Client: The target is a bacterial DsrE family protein.

Target sequence: MNKDTLVILWTSGDIEVAENMVFMYTLNGKKRGWWENINFIIWGPSSKLLSDTPELQEKIKEFIREGIKVEACKACADNYGVADNLESLGVEVKYMGQPLTDYIKDGYSVLSL

Starting antibody Fv: VH: EVQLVESGGGLVKPGGSLKLSCTASGFTFEDYLMSWVRQTPEKRLEWVAFISASGSITYYPDTVKGRFTISRDNAENTLYLQMSSLKSEDTAIYYCARLKHFYFDYWGLGTTLTVSS VL: DIQMTQSPSSLSASLGGRVTITCKASQDIIRNLAWYQHKPGKGPRLLIHYTDKLQPGIPSRFSGSGSGRDYSFSISNLEPEDVATYYCLQYFNRWSFGAGTKLELK

Predicted structure:
């Protein structure tokens, strides 16, 4: 195995992409032990989709309970007016530009969806 | 008023076993990731076990893997650490710790394990 | 697998003064660094997470900074209750603590 950590950058606002790939792969990847660590980053239209979709909000709470690191871009969440909603779910809202850059430059596996 | 109260420490001979308990109150225990962290006689802090909120995912450092088992009973708000094949280097104060965003935000007072030969 | 090198191991400073403690990580920890205060007979107390985010109820005379592998923690306007041992923690990949810094007042 090259790395124990997968960084998932979830950007798409498409509910079908979220339900049929992003959330399915993330939860299974963690629970089946395919990845020891999953860092799940919410950035872009996905922030609004999550805020608007109670079923996805329950899945995010499940991610947190299973030890998936869930973070959101503060600048983006503020632009959509959803930062408080994301924080209420237990998502860590913070500036993500430098952290994402560092993940990429340090050679982590990054999957953009 | 988050409270974590450890118990079950004591004196054990090398090769022995001991089970630690931690009773949690002041928060919804079943929603939180939990850990055991120990302080050695040299005052070093070491993480020794991690458990997810449901109990389905556990991690251990190589120093204790195969000898220590973390578990939880969410109905009783209790975290456990089963230790076996104990060695002198396991002598420490053992802390129950709650995680938030993967750092430890609340700790108990600790319970002392002494392994003497 | 990430080693944290904390300096100094001990220091002594005057009441009202300022001290700085450093931690160096063996690799980039992307600001995933917390600082703890530990007094005998008590559990560690979280002071700062994510390099510079002060926990609620912690006085602003405590501060943190850093990036990459290099992190610093400072206490200004030292008070008698600041006598303790201080530890850094990386939580980027699993958990590793610095060796600790024992602070005493002159």
């Amino acid at each position: 195995m090259n790395k124990d950590t997968l960084v998932i950058l979830w950007t798409s606002g498409d509910i079908e992409v979220a339900e049929n790939m992003v959330f399915m792969y993330t939860l299974n990847g963690k629970k089946r032990g395919w990845w020891e660590n999953i860092n799940f980053i919410i950035w872009g239209p996905s922030s609004k989709l999550l805020s608007d979709t109670p079923e996805l909000q329950e899945k995010i709470k499940e991610f947190i309970r299973e030890g998936i690191k869930v973070e959101a871009c503060k600048a983006c969440a503020d632009n959509y007016g959803v930062a408080d909603n994301l924080e209420s779910l237990g998502v860590e809202v913070k500036y993500m530009g430098q952290p994402l850059t560092d993940y990429i430059k340090d050679g982590y596996s990054v999957l953009s969806l | 008023e988050v409270q974590l109260v450890e118990s079950g420490g004591g004196l054990v001979k090398p090769g022995g076993s001991l089970k630690l308990s931690c009773t949690a109150s002041g928060f919804t225990f079943e929603d939180y990731l939990m850990s055991w962290v120990r302080q050695t006689p040299e005052k070093r802090l070491e993480w020794v076990a991690f458990i997810s909120a449901s109990g389905s995912i556990t991690y251990y450092p190589d120093t204790v893997k195969g000898r220590f088992t973390i578990s939880r009973d969410n109905a009783e708000n209790t975290l456990y650490l089963q230790m076996s094949s104990l060695k002198s280097e396991d002598t420490a104060i053992y802390y129950c710790a709650r995680l938030k965003h993967f750092y430890f935000d609340y700790w108990g007072l600790g319970t002392t394990l002494t392994v003497s030969s | 697998d990430i080693q944290m090198t904390q300096s100094p191991s001990s220091l002594s400073a005057s009441l009202g003064g300022r001290v700085t403690i450093t931690c160096k990580a063996s690799q980039d920890i992307i600001r995933n660094l917390a600082w703890y205060q530990h007094k005998p007979g008590k559990g560690p107390r979280l002071l700062i997470h994510y390099t510079d985010k002060l926990q609620p109820g912690i006085p602003s005379r405590f501060s943190g900074s850093g990036s990459g592998r290099d992190y610093s923690f400072s206490i200004s306007n030292l008070e008698p209750e600041d006598v303790a041992t201080y530890y850094c923690l990386q939580y980027f990949n699993r958990w590793s603590f610095g060796a600790g810094t024992k602070l005493e007042l002159k």

Consultant: All structures and binding effects described here come from prediction, not from laboratory measurement.

Client: Numbering each chain sequentially, what does the heavy chain (HC) edit S56H do?

Consultant: It is expected to enhance affinity. In CDR-H2, serine hydrogen-bonds to target E66, whereas histidine only grazes it. Elsewhere, light chain (LC) N93 gains contact with target M1. These contacts do not clearly explain the gain, but the serine's bond appears dispensable. S56H is carried forward.

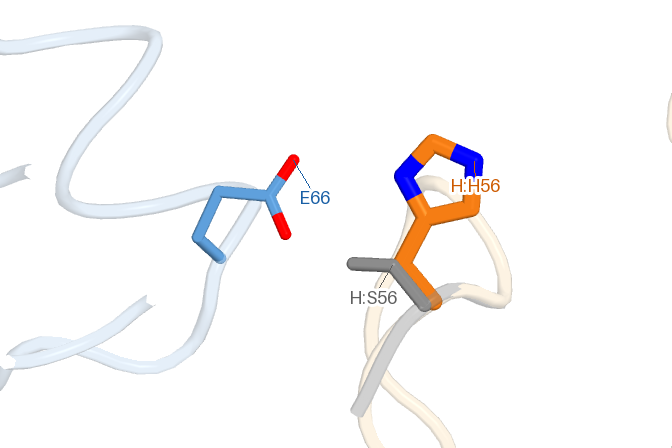
HC S56H beside target E66, with the old side chain gray, the new one orange and the target blue. Only one of the repeated predictions is pictured each time, with dashes for its possible hydrogen bonds; the description keeps to bonds found in a majority of the models.

Client: With that in place, what about HC S54I?

Consultant: Predicted binding is much weaker. S54, in the same loop, hydrogen-bonds to target E66, and with isoleucine no reliable complex emerges. A branched, hydrophobic side chain may fit poorly against this charged surface.

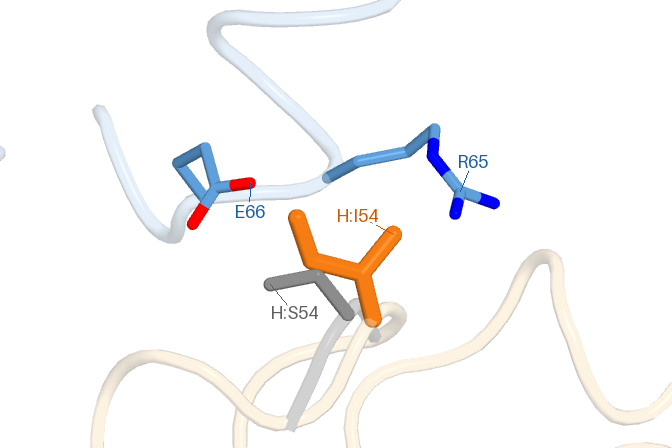
HC S54I overlaid on the earlier pose, near target R65 and E66.

Client: How does HC L33N fare?

Consultant: It is expected to be a much weaker binder. The CDR-H1 leucine rests against target G67, while the asparagine variant has no dependable placement. Glycine leaves the backbone accessible, and leucine probably covers that spot better than a polar amide can.

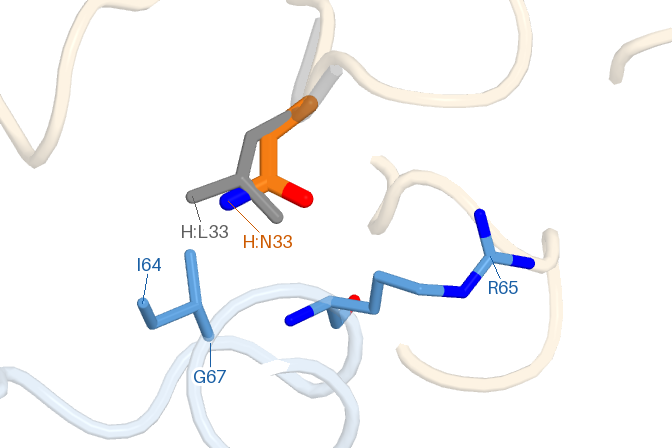
HC L33N overlaid on the earlier pose, near target I64, R65 and G67.

Client: And HC S54G?

Consultant: Predicted binding is essentially unchanged. The hydrogen bond to target E66 disappears, and glycine just brushes target R65. This suggests that isoleucine's trouble lies in its bulk or character more than in the missing bond. The best design so far keeps serine.

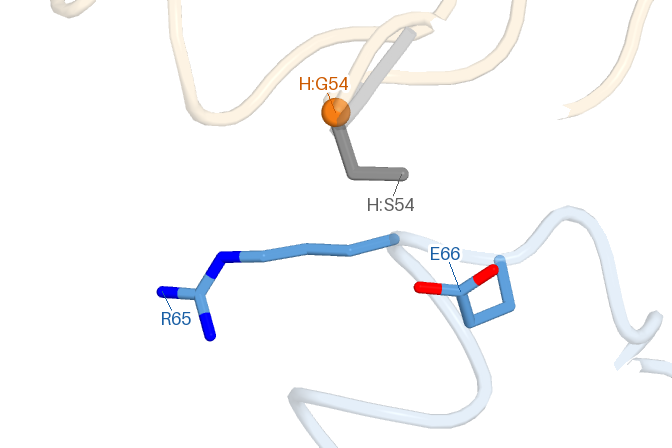
HC S54G near target R65 and E66.

Client: What happens with LC Y50D?

Consultant: The predicted effect is strongly negative. The CDR-L2 tyrosine lies against target K94, and aspartate leaves the binding pose uncertain. An acid might seem a natural partner for lysine, but a broad ring against its hydrocarbon stem probably serves better here.

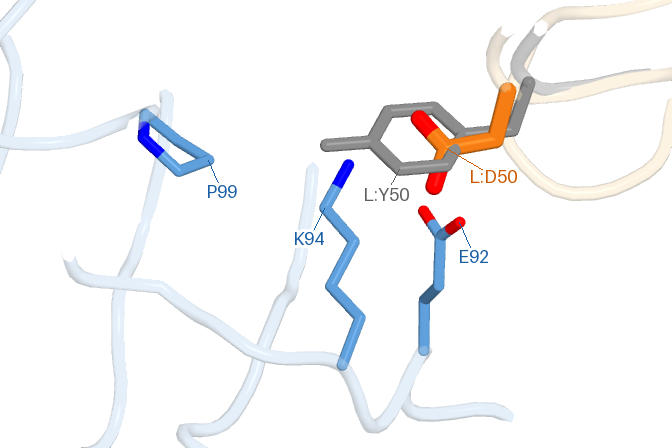
LC Y50D near target E92, K94 and P99.

Client: What about HC H101V, in CDR-H3?

Consultant: It is expected to reduce affinity sharply. Histidine sits against E92 on a target strand, and valine yields no trustworthy pose. Valine may lack the flat shape and polarity that suit a place beside glutamate.

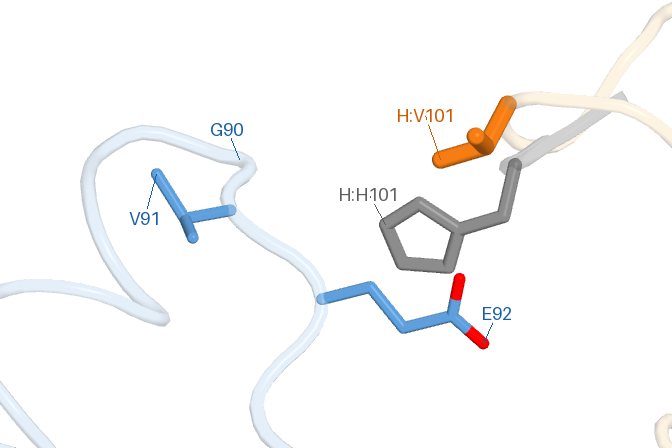
HC H101V overlaid on the earlier pose, near target G90, V91 and E92.

Client: How does LC F92W compare?

Consultant: Predicted binding is far weaker. The CDR-L3 phenylalanine nestles against target Y103 and Y108, but the tryptophan variant cannot be placed with confidence. Both are aromatic, so the likely problem is that the larger ring does not fit.

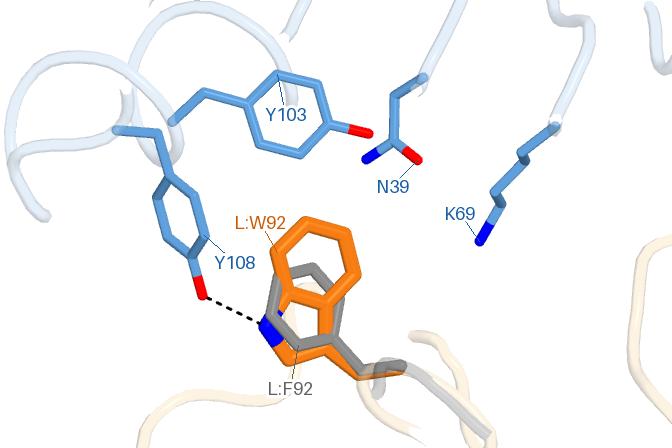
LC F92W near target N39, K69, Y103 and Y108.

Client: And LC I30P, in CDR-L1?

Consultant: This variant is expected to be a far weaker binder. Isoleucine covers P99, D102 and Y103 on a target helix, while proline gives no credible pose. Proline has less reach and restricts the backbone, so it may both sacrifice packing and reshape the loop.

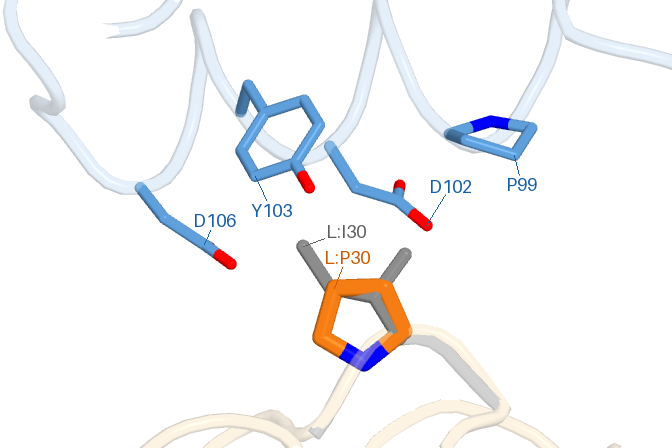
LC I30P overlaid on the earlier pose, near target P99, D102, Y103 and D106.

Client: What does HC H101M do?

Consultant: Its predicted effect is strongly negative. Histidine's contact with target E92 gives way to an unresolved binding mode. Neither flexible methionine nor compact valine substitutes, which suggests that the polar ring matters and nonpolar bulk is not enough.

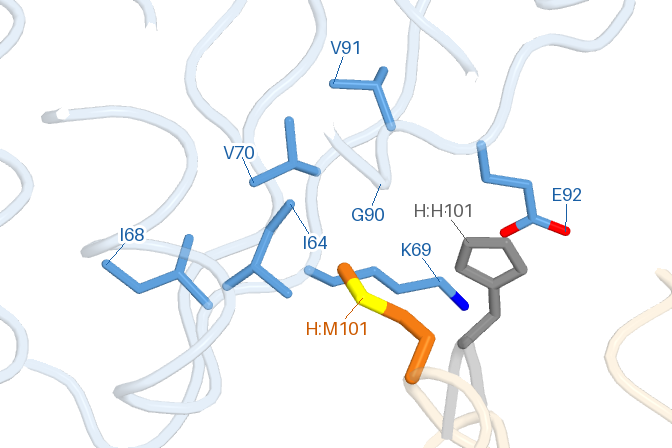
HC H101M overlaid on the earlier pose, near target I64, I68, K69, V70, G90, V91 and E92.

Client: How about LC N32E?

Consultant: It is expected to reduce affinity greatly. The CDR-L1 asparagine hydrogen-bonds to target K69, and with glutamate the complex is poorly defined. A salt bridge is possible in principle, but the longer, charged side chain may not fit where the neutral amide does.

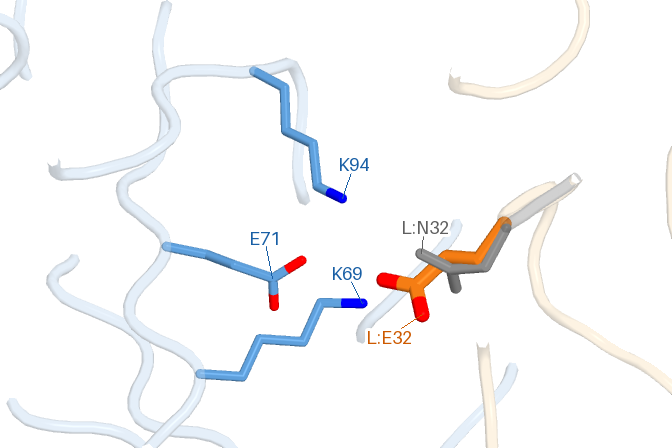
LC N32E overlaid on the earlier pose, near target K69, E71 and K94.

Client: What comes of LC R94N?

Consultant: Predicted binding is much weaker. From CDR-L3, arginine forms a salt bridge with target E36 and a hydrogen bond with target N37. No convincing pose is found with asparagine, which probably lacks the reach and charge to engage E36.

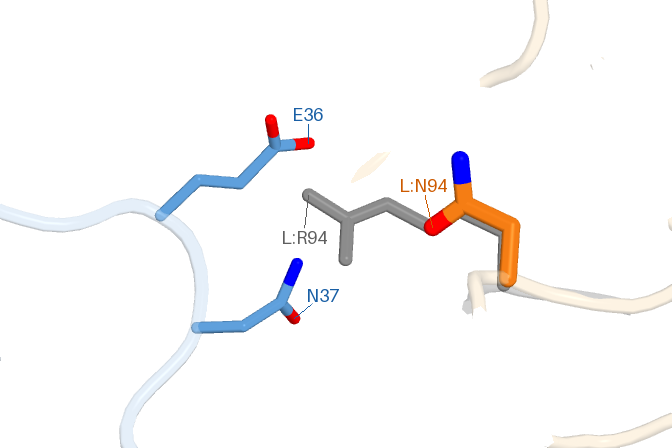
LC R94N near target E36 and N37.

Client: And HC F102Q?

Consultant: A much weaker binder is expected. The CDR-H3 phenylalanine spreads across target G67, I68 and K69, whereas glutamine leaves the docking in doubt. A flexible amide is probably a poor replacement for that flat, nonpolar face.

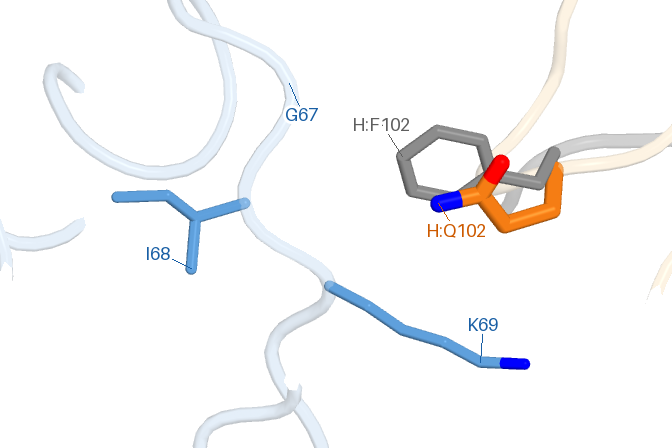
HC F102Q overlaid on the earlier pose, near target G67, I68 and K69.

Client: What about HC S52N, in CDR-H2?

Consultant: Predicted binding is stronger. Serine simply rests against target E66, while asparagine keeps that contact and hydrogen-bonds to both its side chain and its backbone. Meanwhile, HC S54 loses its bond to E66, HC I57 loses its packing there, and a backbone hydrogen bond between HC E30 and target R65 disappears. The amide's direct hold on E66 seems to outweigh those losses. S52N joins S56H in the best design so far.

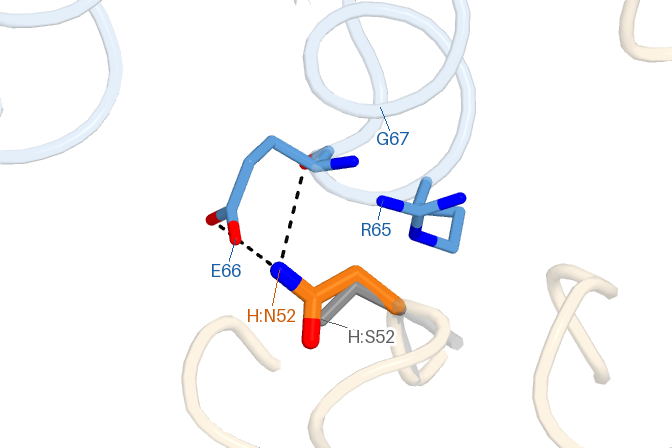
HC S52N near target R65, E66 and G67.

Client: On that design, what does HC S54N do?

Consultant: The predicted effect is about neutral. S54 now only skims target R65 and E66, and asparagine restores a hydrogen bond to E66. As with glycine, whether this position makes that bond seems to matter little. Serine stays.

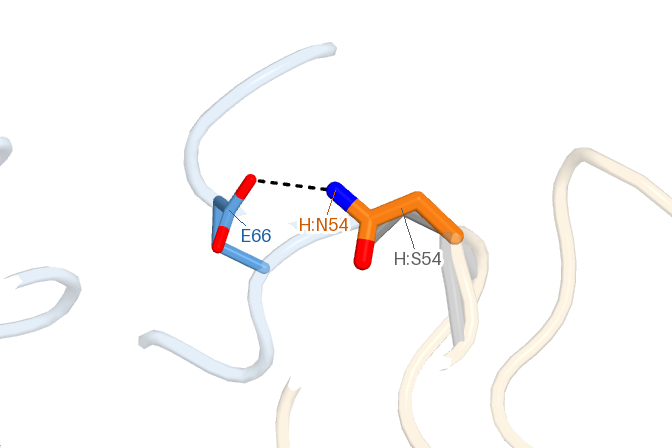
HC S54N beside target E66.

Client: How does HC Y59D fare?

Consultant: It is expected to reduce affinity substantially. The CDR-H2 tyrosine hydrogen-bonds to target K30 and the backbone of target E36, while aspartate makes no consistent contact. HC N52 also loses its packing and side-chain bond with target E66, and LC N93 loses its bond to target N37. Aspartate is probably too short to span the gap, and the surrounding interface appears to loosen as a result.

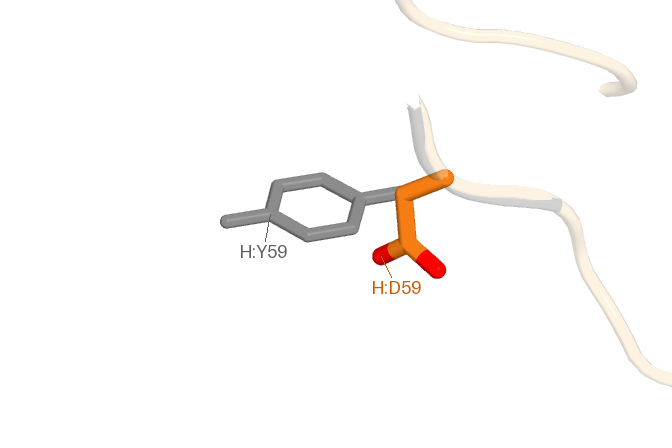
HC Y59D, with the old binder laid onto the new pose and no target residue close enough to be drawn.

Client: And LC R94K?

Consultant: Predicted binding stays about the same. Lysine retains the salt bridge with target E36 but drops the hydrogen bond to target N37, and HC Y59 gains packing against E36. Taken with the asparagine result, this points to a long, positive side chain as the main requirement. The best design so far retains arginine.

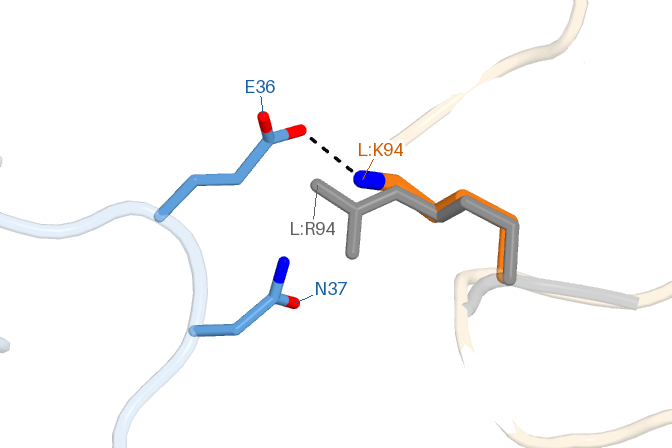
LC R94K near target E36 and N37.

Client: What is the effect of HC F102Y?

Consultant: The predicted effect is strongly negative. Tyrosine still touches target G67 and hydrogen-bonds to its backbone, but phenylalanine's packing against target I68 and K69 is gone. HC H101 also gains a bond to the backbone of target G90. The hydroxyl may shift the ring out of position, with the new bonds failing to compensate. Like glutamine, tyrosine suggests that this site prefers a nonpolar side chain.

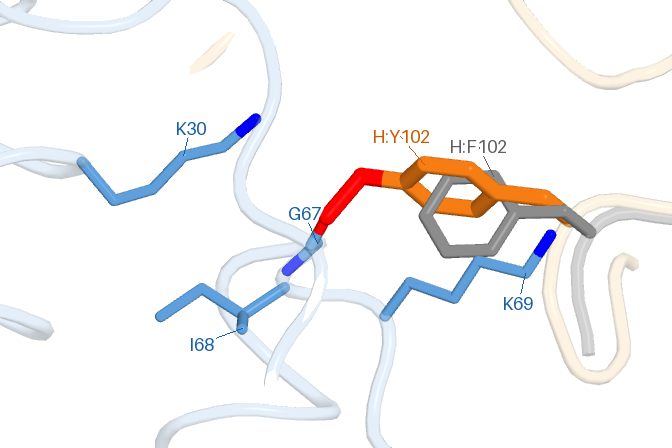
HC F102Y near target K30, G67, I68 and K69.

Client: What about HC A53L?

Consultant: Predicted binding is far weaker. The CDR-H2 alanine tucks against target R65, and their backbones hydrogen-bond to each other. With leucine, no pose is well supported. Its bulk probably prevents the close approach that this bond needs.

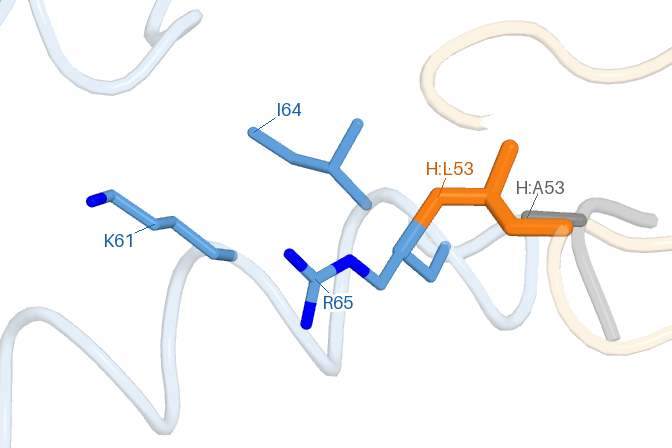
HC A53L overlaid on the earlier pose, near target K61, I64 and R65.

Client: Which design is best overall?

Consultant: The one carrying HC S52N/S56H. It is expected to be a much stronger binder than the starting design, and its interface is predicted with confidence.

Final sequences: VH: EVQLVESGGGLVKPGGSLKLSCTASGFTFEDYLMSWVRQTPEKRLEWVAFINASGHITYYPDTVKGRFTISRDNAENTLYLQMSSLKSEDTAIYYCARLKHFYFDYWGLGTTLTVSS VL: DIQMTQSPSSLSASLGGRVTITCKASQDIIRNLAWYQHKPGKGPRLLIHYTDKLQPGIPSRFSGSGSGRDYSFSISNLEPEDVATYYCLQYFNRWSFGAGTKLELK

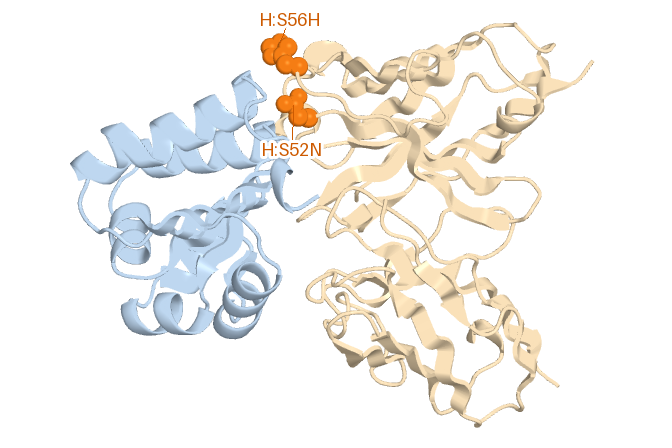
The whole final complex, with the target pale blue, the binder pale orange and the side chains that differ from the start as orange spheres.

Client: What does this target want from a binder?

Consultant: Along target R65 to K69, the predictions favor close-fitting side chains: asparagine at HC 52 to hold E66, a small alanine at HC 53 against R65, leucine at HC 33 over G67, phenylalanine at HC 102 across G67 to K69, and a neutral amide at LC 32 for K69. Histidine is preferred to serine at HC 56, for reasons the contacts leave unclear, while HC 54 accepts serine, glycine or asparagine.

Around target K30 and E36, they favor tyrosine at HC 59 and arginine or lysine at LC 94. Elsewhere, they favor histidine at HC 101 against target E92, tyrosine at LC 50 against target K94, isoleucine at LC 30 on the target helix, and phenylalanine at LC 92 against target Y103 and Y108.

They argue against larger hydrophobic residues at HC 53, HC 54 and LC 92, polar replacements at HC 33 and HC 102, aliphatic ones at HC 101, proline at LC 30, and a short, neutral residue at LC 94. Acids at HC 59, LC 32 and LC 50 are also disfavored, even though each position faces a target lysine. Here, an added hydrogen bond or opposite charge seems worthwhile only if the existing fit is preserved.